Interviewer: What is the target, and where does the binder sit?

Designer: It is a cupin from Amycolatopsis. The binder, a nanobody, lies across several of its strands and loops and reaches a helical stretch near the C-terminus. All structures and outcomes here are computed, and no affinity is measured.

Interviewer: The target sequence is: AAMSVGFARYGKGEKNPWKMTYDEALVITSGTFTVEGPSGSVTARAGEVIYLRSGTEVVYAADEDTELVYVTYPHWLAATESSVEAHRLGDFHEA

The starting nanobody, numbered sequentially rather than by an antibody scheme, is: EVQLVESGGGLVRAGGSLRLSCAASLRTSLFSRAKFGWFRQDPGKEREFVAAILWSSGFASYPDSVKGRFTISKDNARNAVYLQMNNLKPEDTAVYYCAVDLSGPGAGGRWAYWGQGTQVTVSS

Computed backbone of the complex, before any changes:
Amino acid sequence: AAMSVGFARYGKGEKNPWKMTYDEALVITSGTFTVEGPSGSVTARAGEVIYLRSGTEVVYAADEDTELVYVTYPHWLAATESSVEAHRLGDFHEA
Amino acid sequence: EVQLVESGGGLVRAGGSLRLSCAASLRTSLFSRAKFGWFRQDPGKEREFVAAILWSSGFASYPDSVKGRFTISKDNARNAVYLQMNNLKPEDTAVYYCAVDLSGPGAGGRWAYWGQGTQVTVSS
């Protein structure tokens, strides 16, 4: 498959820095979620969507306990393994 | 298989300190993508996020309620994660749980694996 889809759960105050090697849509299903980027931050609540382009360096941040669905194109693992960001996978290349 | 064992809980007076430990058993290759967390829960209430650390980078995050008082840390040699709790208050009384998240992309994250918990009681 060319895309990946998954679920995530964040606790209020949790943050995760990441550099996008794929395009990503985040569908917020519960809570309030912010993506901090170099040009500013985007905040979404349940029922709203955040879109991130490949190449963007971000920090995912949960303003409240949050649940979301992520969708990536291409598949996040393949895109990351073929990029300069592959080191974030450590020595582990098998899922 | 993933196994997390917490220790270090106990009874302490307000203003005191405790250090919680979480010994992690998982394949060595999984640590590089692991995020460890501490959560706490009073009976009848929802679990509350307390602290998280990305194993590979050491990046830590905290909610405002504990920021400045609690510090999460790791020990690569011992495969352990710690929570240093200073200036404890009665409202910090809870069962504290260690958890690990091994999910995939940076936006991903499901706290799928949990320890049995350790009680922290702060008396006035």
């Amino acid at each position: 498959a060319a895309m990946s889809v998954g679920f995530a759960r964040y606790g209020k105050g949790e943050k995760n820095p990441w550099k996008m090697t794929y395009d990503e849509a985040l569908v917020i299903t519960s809570g309030t979620f912010t993506v901090e980027g170099p040009s500013g931050s985007v905040t979404a609540r349940a029922g709203e969507v955040i879109y991130l382009r490949s190449g963007t360096e971000v920090v995912y941040a949960a303003d409240e306990d949050t649940e979301l669905v992520y969708v990536t194109y291409p598949h996040w693992l393949a895109a990351t393994e073929s990029s300069v960001e592959a080191h974030r996978l450590g020595d582990f290349h098998e899922a | 298989e993933v196994q997390l064992v917490e220790s270090g809980g106990g009874l302490v007076r307000a203003g005191g300190s405790l250090r919680l430990s979480c010994a992690a058993s998982l394949r060595t290759s999984l640590f590089s993508r692991a995020k460890f967390g501490w959560f706490r829960q009073d009976p009848g209430k929802e679990r509350e996020f307390v602290a998280a650390i990305l194993w590979s980078s050491g990046f830590a995050s905290y909610p405002d309620s504990v920021k400045g008082r609690f510090t999460i840390s790791k020990d690569n040699a011992r495969n352990a994660v710690y929570l240093q709790m200073n200036n404890l208050k009665p409202e910090d009384t809870a069962v504290y749980y260690c958890a690990v998240d091994l999910s995939g992309p940076g936006a991903g994250g499901r706290w799928a694996y949990w320890g049995q918990g350790t009680q922290v009681t702060v008396s006035s």

Each step modifies the best design so far. First, binder Lys35 in CDR1 forms a salt bridge with target Glu14. Say whether p.Lys35Gln hurts or helps predicted binding.

Designer: It hurts badly, leaving no reliable pose. Glutamine can hydrogen-bond but has no charge, so the lost pairing with Glu14 is the likely cause.

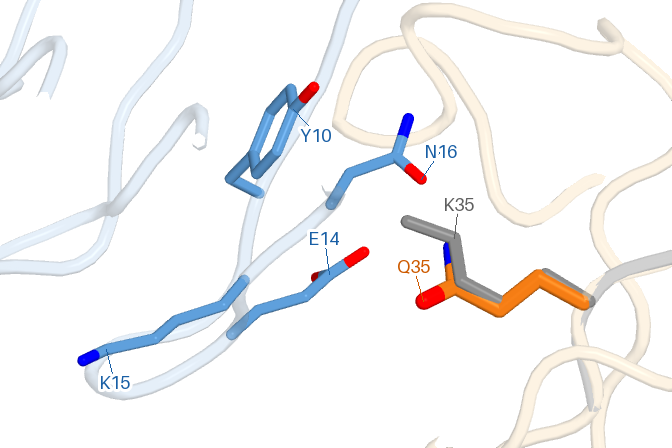
The p.Lys35Gln variant is overlaid on the earlier pose near target Glu14 and Lys15, with the old side chain gray, the new one orange and target residues blue. Only one of the repeated predictions is pictured each time, with dashes for its possible hydrogen bonds; only those that persist from model to model count as bonds in the text.

Interviewer: Binder Ser29 in CDR1 only grazes target Phe92. Could p.Ser29Arg cost the binder some grip?

Designer: No, the predicted grip tightens, and Arg29 is carried forward. It lies against target Asp91 and Glu94 and forms salt bridges with both, probably because it has the length and charge that serine lacks.

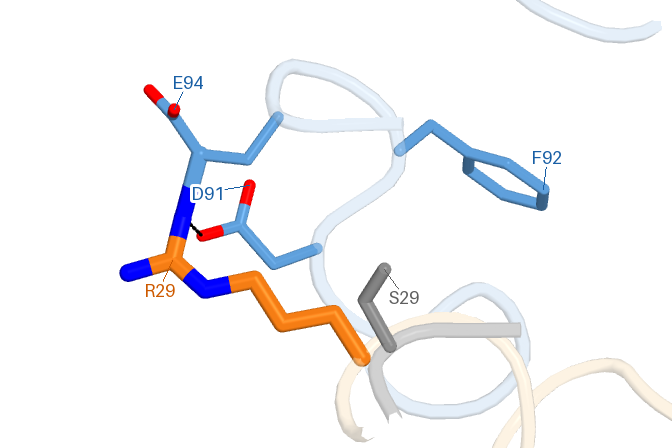
The p.Ser29Arg mutation is shown with target Asp91, Phe92 and Glu94.

Interviewer: In CDR3, binder Ala107 touches target Tyr60, and its backbone hydrogen-bonds to Tyr10. Does p.Ala107Pro make a weaker binder?

Designer: Yes, weaker in the prediction. Pro107 rests on target Tyr70 instead, while binder Pro105 trades Tyr70 for Trp18. Proline has no backbone NH and restricts the loop, which may explain losing the Tyr10 bond.

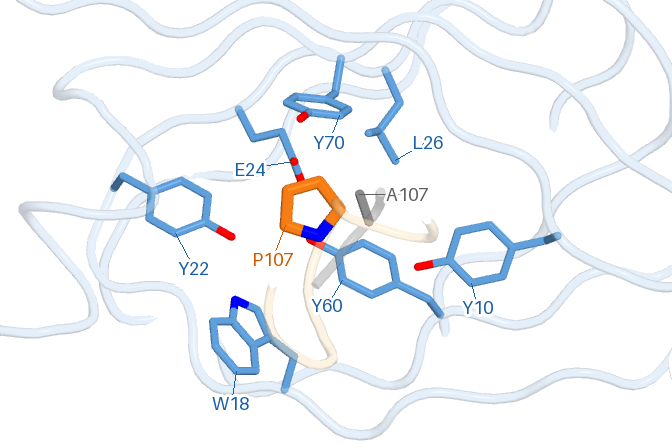
The p.Ala107Pro mutation is shown among target Tyr10, Trp18, Tyr60 and Tyr70.

Interviewer: Binder Arg29 pairs with target Asp91 and Glu94. Any binding benefit from p.Arg29Lys?

Designer: No predicted benefit, no harm, so arginine stays. Lysine only brushes Asp91, which suggests those salt bridges are dispensable.

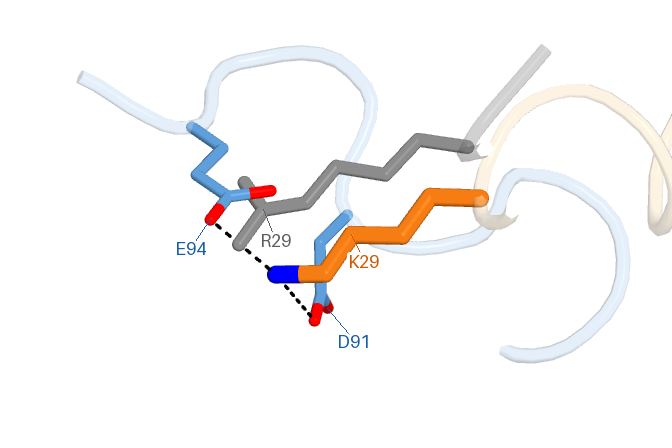
The p.Arg29Lys mutation is shown beside target Asp91 and Glu94.

Interviewer: Binder Arg110 in CDR3 leans on target Phe7. Say whether p.Arg110Asn hurts or helps.

Designer: Neither, by prediction, and it isn't kept. Asparagine finds no lasting contact, and binder Arg29 lets go of target Glu94. Apparently neither lost contact contributes much.

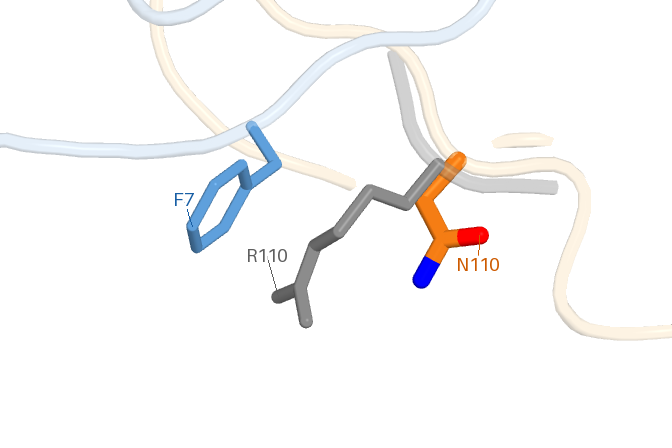
The p.Arg110Asn mutation is shown near target Phe7.

Interviewer: Binder Trp111, also in CDR3, sits against target Glu14. Could p.Trp111Arg cost some grip?

Designer: Yes, the modelled grip loosens sharply, with no dependable pose. A positive charge near glutamate sounds attractive, but a flexible arginine may be a poor substitute for the flat ring. Target Arg9 is also nearby and could repel it.

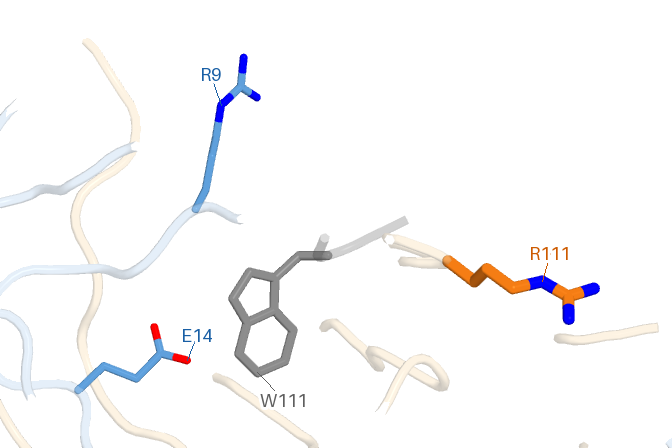
The p.Trp111Arg variant is overlaid on the earlier pose beside target Arg9 and Glu14.

Interviewer: Binder Ser32 in CDR1 now skims target Leu89, Gly90 and Asp91. Does p.Ser32His weaken binding?

Designer: No, predicted binding is about unchanged, so serine stays. Histidine settles against Gly90, which has no side chain and probably offers the ring little.

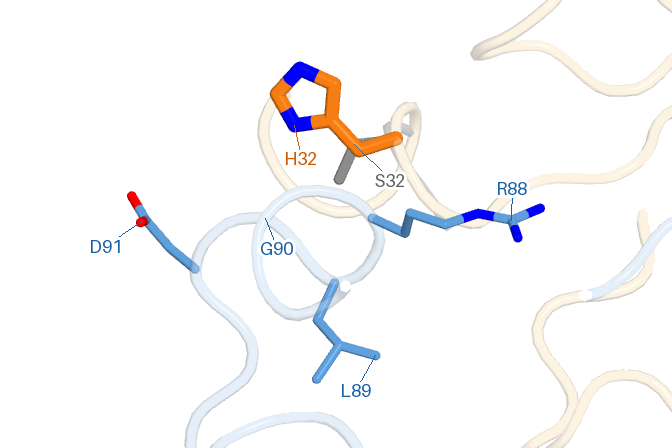
The p.Ser32His mutation is shown with target Leu89, Gly90 and Asp91.

Interviewer: Binder Lys35 still pairs with target Glu14. Any benefit from p.Lys35Gln with Arg29 now present?

Designer: None. It's again a severe predicted liability, without a credible pose. Arg29 apparently cannot make up for the missing salt bridge.

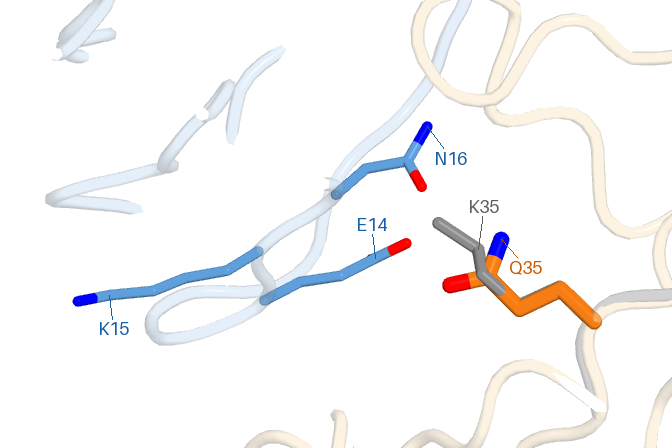
The p.Lys35Gln variant is overlaid on the earlier pose near target Glu14, Lys15 and Asn16.

Interviewer: Binder Ser61 in CDR2 nestles against target Glu14 and Lys15, hydrogen-bonding to the Lys15 backbone. Say whether p.Ser61Tyr hurts or helps.

Designer: It hurts greatly in the prediction, and no pose is trustworthy. Tyrosine keeps a hydroxyl but holds it much farther out, so it probably loses the bond and crowds the target strand.

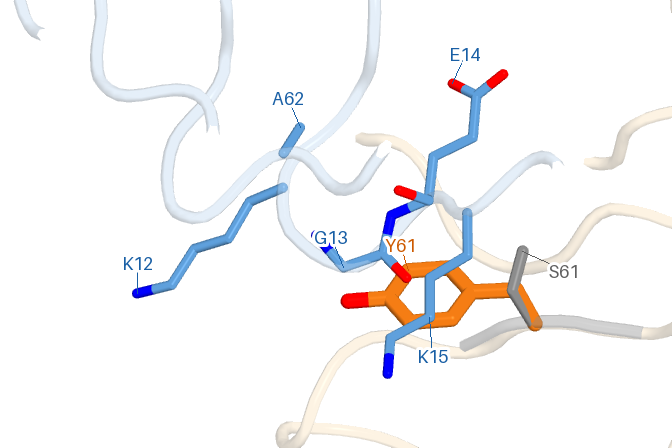
The p.Ser61Tyr variant is overlaid on the earlier pose near target Gly13, Glu14 and Lys15.

Interviewer: The backbone of binder Gly106 in CDR3 hydrogen-bonds to target Tyr10 and Asn16. Could p.Gly106Lys cost some grip?

Designer: Yes, the expected grip loosens, and the pose becomes uncertain. Glycine may permit a close approach or a backbone bend that lysine cannot.

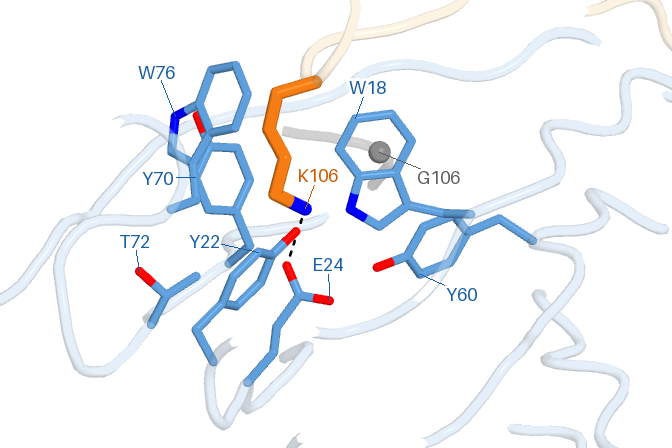
The p.Gly106Lys mutation is shown with target Trp18, Glu24, Tyr60 and Tyr70.

Interviewer: Back to binder Trp111, against target Glu14. Does p.Trp111Tyr make a weaker binder?

Designer: No, a stronger one by prediction, and it joins the best design so far. Tyrosine preserves the packing and adds a hydrogen bond to Glu14. Given the arginine result, an aromatic ring with a suitably placed donor seems to fit. Elsewhere, binder Ser32 gains a bond to the target's Gly90 backbone, and Arg29 releases Glu94.

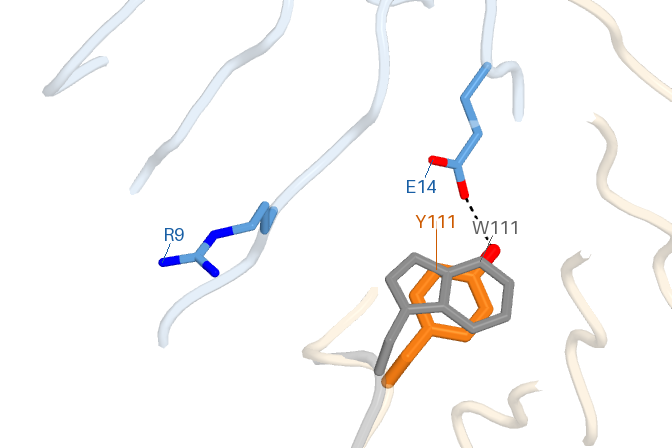
The p.Trp111Tyr mutation is shown beside target Arg9 and Glu14.

Interviewer: With binder Ser32 now bonded to target Gly90, any benefit from p.Ser32Gln?

Designer: Neither benefit nor harm is predicted, and serine stays. Glutamine touches Gly90 without the hydrogen bond, so that bond seems to matter little.

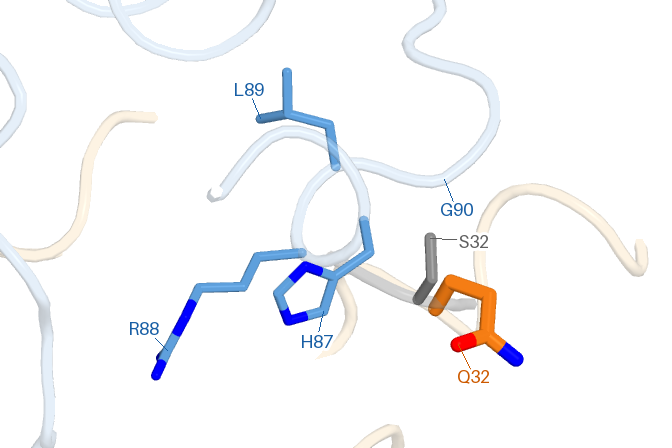
The p.Ser32Gln mutation is shown near target Arg88, Leu89 and Gly90.

Interviewer: From that same serine, bonded to Gly90, say whether p.Ser32Asp hurts or helps.

Designer: Neither, as modelled, so it is set aside. Aspartate rests on Gly90, and binder Arg33 loses its contact with target Phe92. This position appears tolerant of both size and charge.

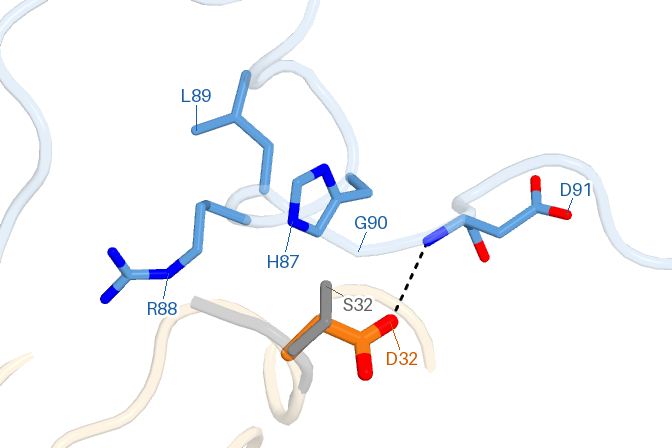
The p.Ser32Asp mutation is shown near target Leu89, Gly90 and Asp91.

Interviewer: Binder Arg29 currently lies against target Asp91. Could p.Arg29Asn cost some grip?

Designer: No, the computed grip stays about as before, and arginine remains. Asparagine makes no persistent contact, and binder Ser32 loses its Gly90 bond. So charge here isn't essential, at least alongside Tyr111, and the contacts don't fully explain arginine's earlier gain.

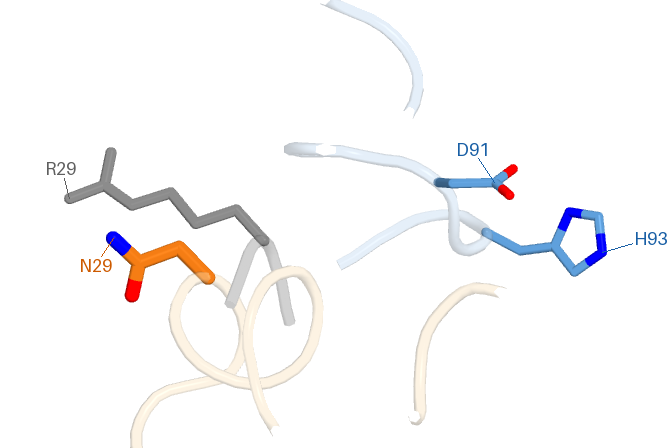
The p.Arg29Asn mutation is shown with target Asp91 and His93.

Interviewer: Binder Phe59 in CDR2 covers target Lys15 and Pro17. Does p.Phe59Leu weaken binding?

Designer: Yes, it is predicted to be far weaker, and the binder shifts. Leucine touches Pro17 and Glu57. Binder Phe49, Ala52 and Leu54 pick up target Lys15, Pro17 and Trp18 respectively, while CDR1 loses contacts with Gly90, Asp91 and Phe92. The broad ring probably sets the binder's orientation in a way that leucine, though also hydrophobic, cannot.

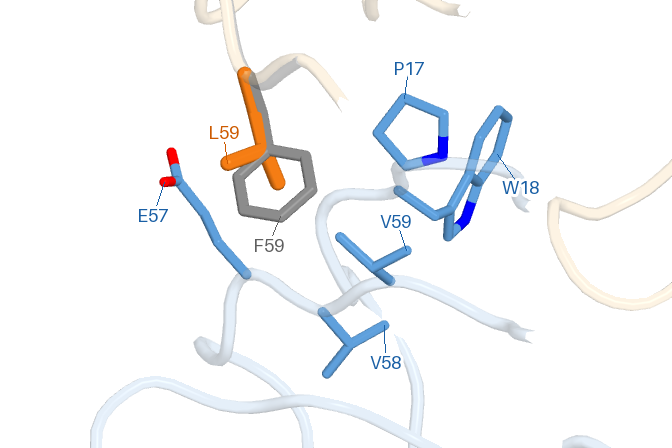
For p.Phe59Leu, the old binder is overlaid on the new pose near target Pro17, Trp18 and Glu57.

Interviewer: Binder Pro105 in CDR3 sits against target Tyr70 and Trp76. Any binding benefit from p.Pro105Lys?

Designer: Yes, a predicted benefit, and it is kept. Lysine holds both aromatic contacts and adds a salt bridge to target Glu24, although binder Ala107 no longer touches Tyr70. Its hydrocarbon stem likely replaces proline's packing while its charged tip reaches the acid.

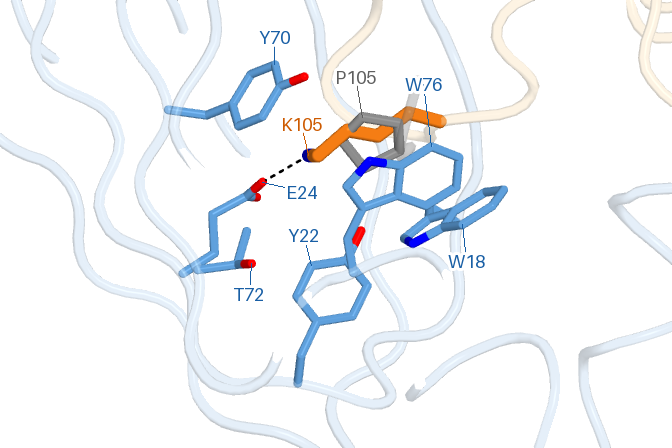
The p.Pro105Lys mutation is shown with target Glu24, Tyr70 and Trp76.

Interviewer: Which design is best overall?

Designer: The one carrying p.Ser29Arg + p.Pro105Lys + p.Trp111Tyr. It has a confidently modelled interface and is predicted to bind far better than the start. Its sequence is: EVQLVESGGGLVRAGGSLRLSCAASLRTRLFSRAKFGWFRQDPGKEREFVAAILWSSGFASYPDSVKGRFTISKDNARNAVYLQMNNLKPEDTAVYYCAVDLSGKGAGGRYAYWGQGTQVTVSS

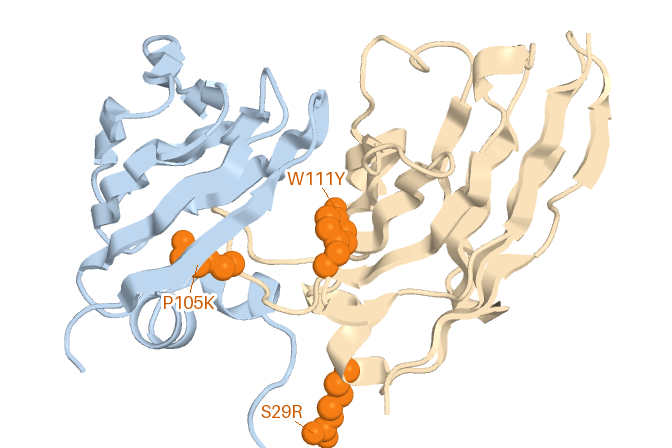
The final complex shows the target in pale blue and the binder in pale orange, with side chains changed from the start as orange spheres.

Interviewer: What does this target want from a binder?

Designer: The predictions favor a close fit along target Glu14 to Pro17. On the binder, that means positive Lys35 and aromatic Tyr111 at Glu14, small Ser61 bonding to the Lys15 backbone, and the Phe59 ring over Lys15 and Pro17. In CDR3, they favor Gly106 and Ala107 for their backbone bonds to target Tyr10, with long, positive Lys105 reaching past Tyr70 and Trp76 to Glu24.

Binder positions 29, 32 and 110 look more forgiving, though arginine beats serine at 29. Binder Glu46 and Arg110 end up near like charges, target Asp65 and Arg9, at an unknown cost. The predictions argue against neutralizing binder Lys35, replacing the rings at 59 or 111 with nonaromatic side chains, adding bulk at 61 or 106, and putting proline at 107.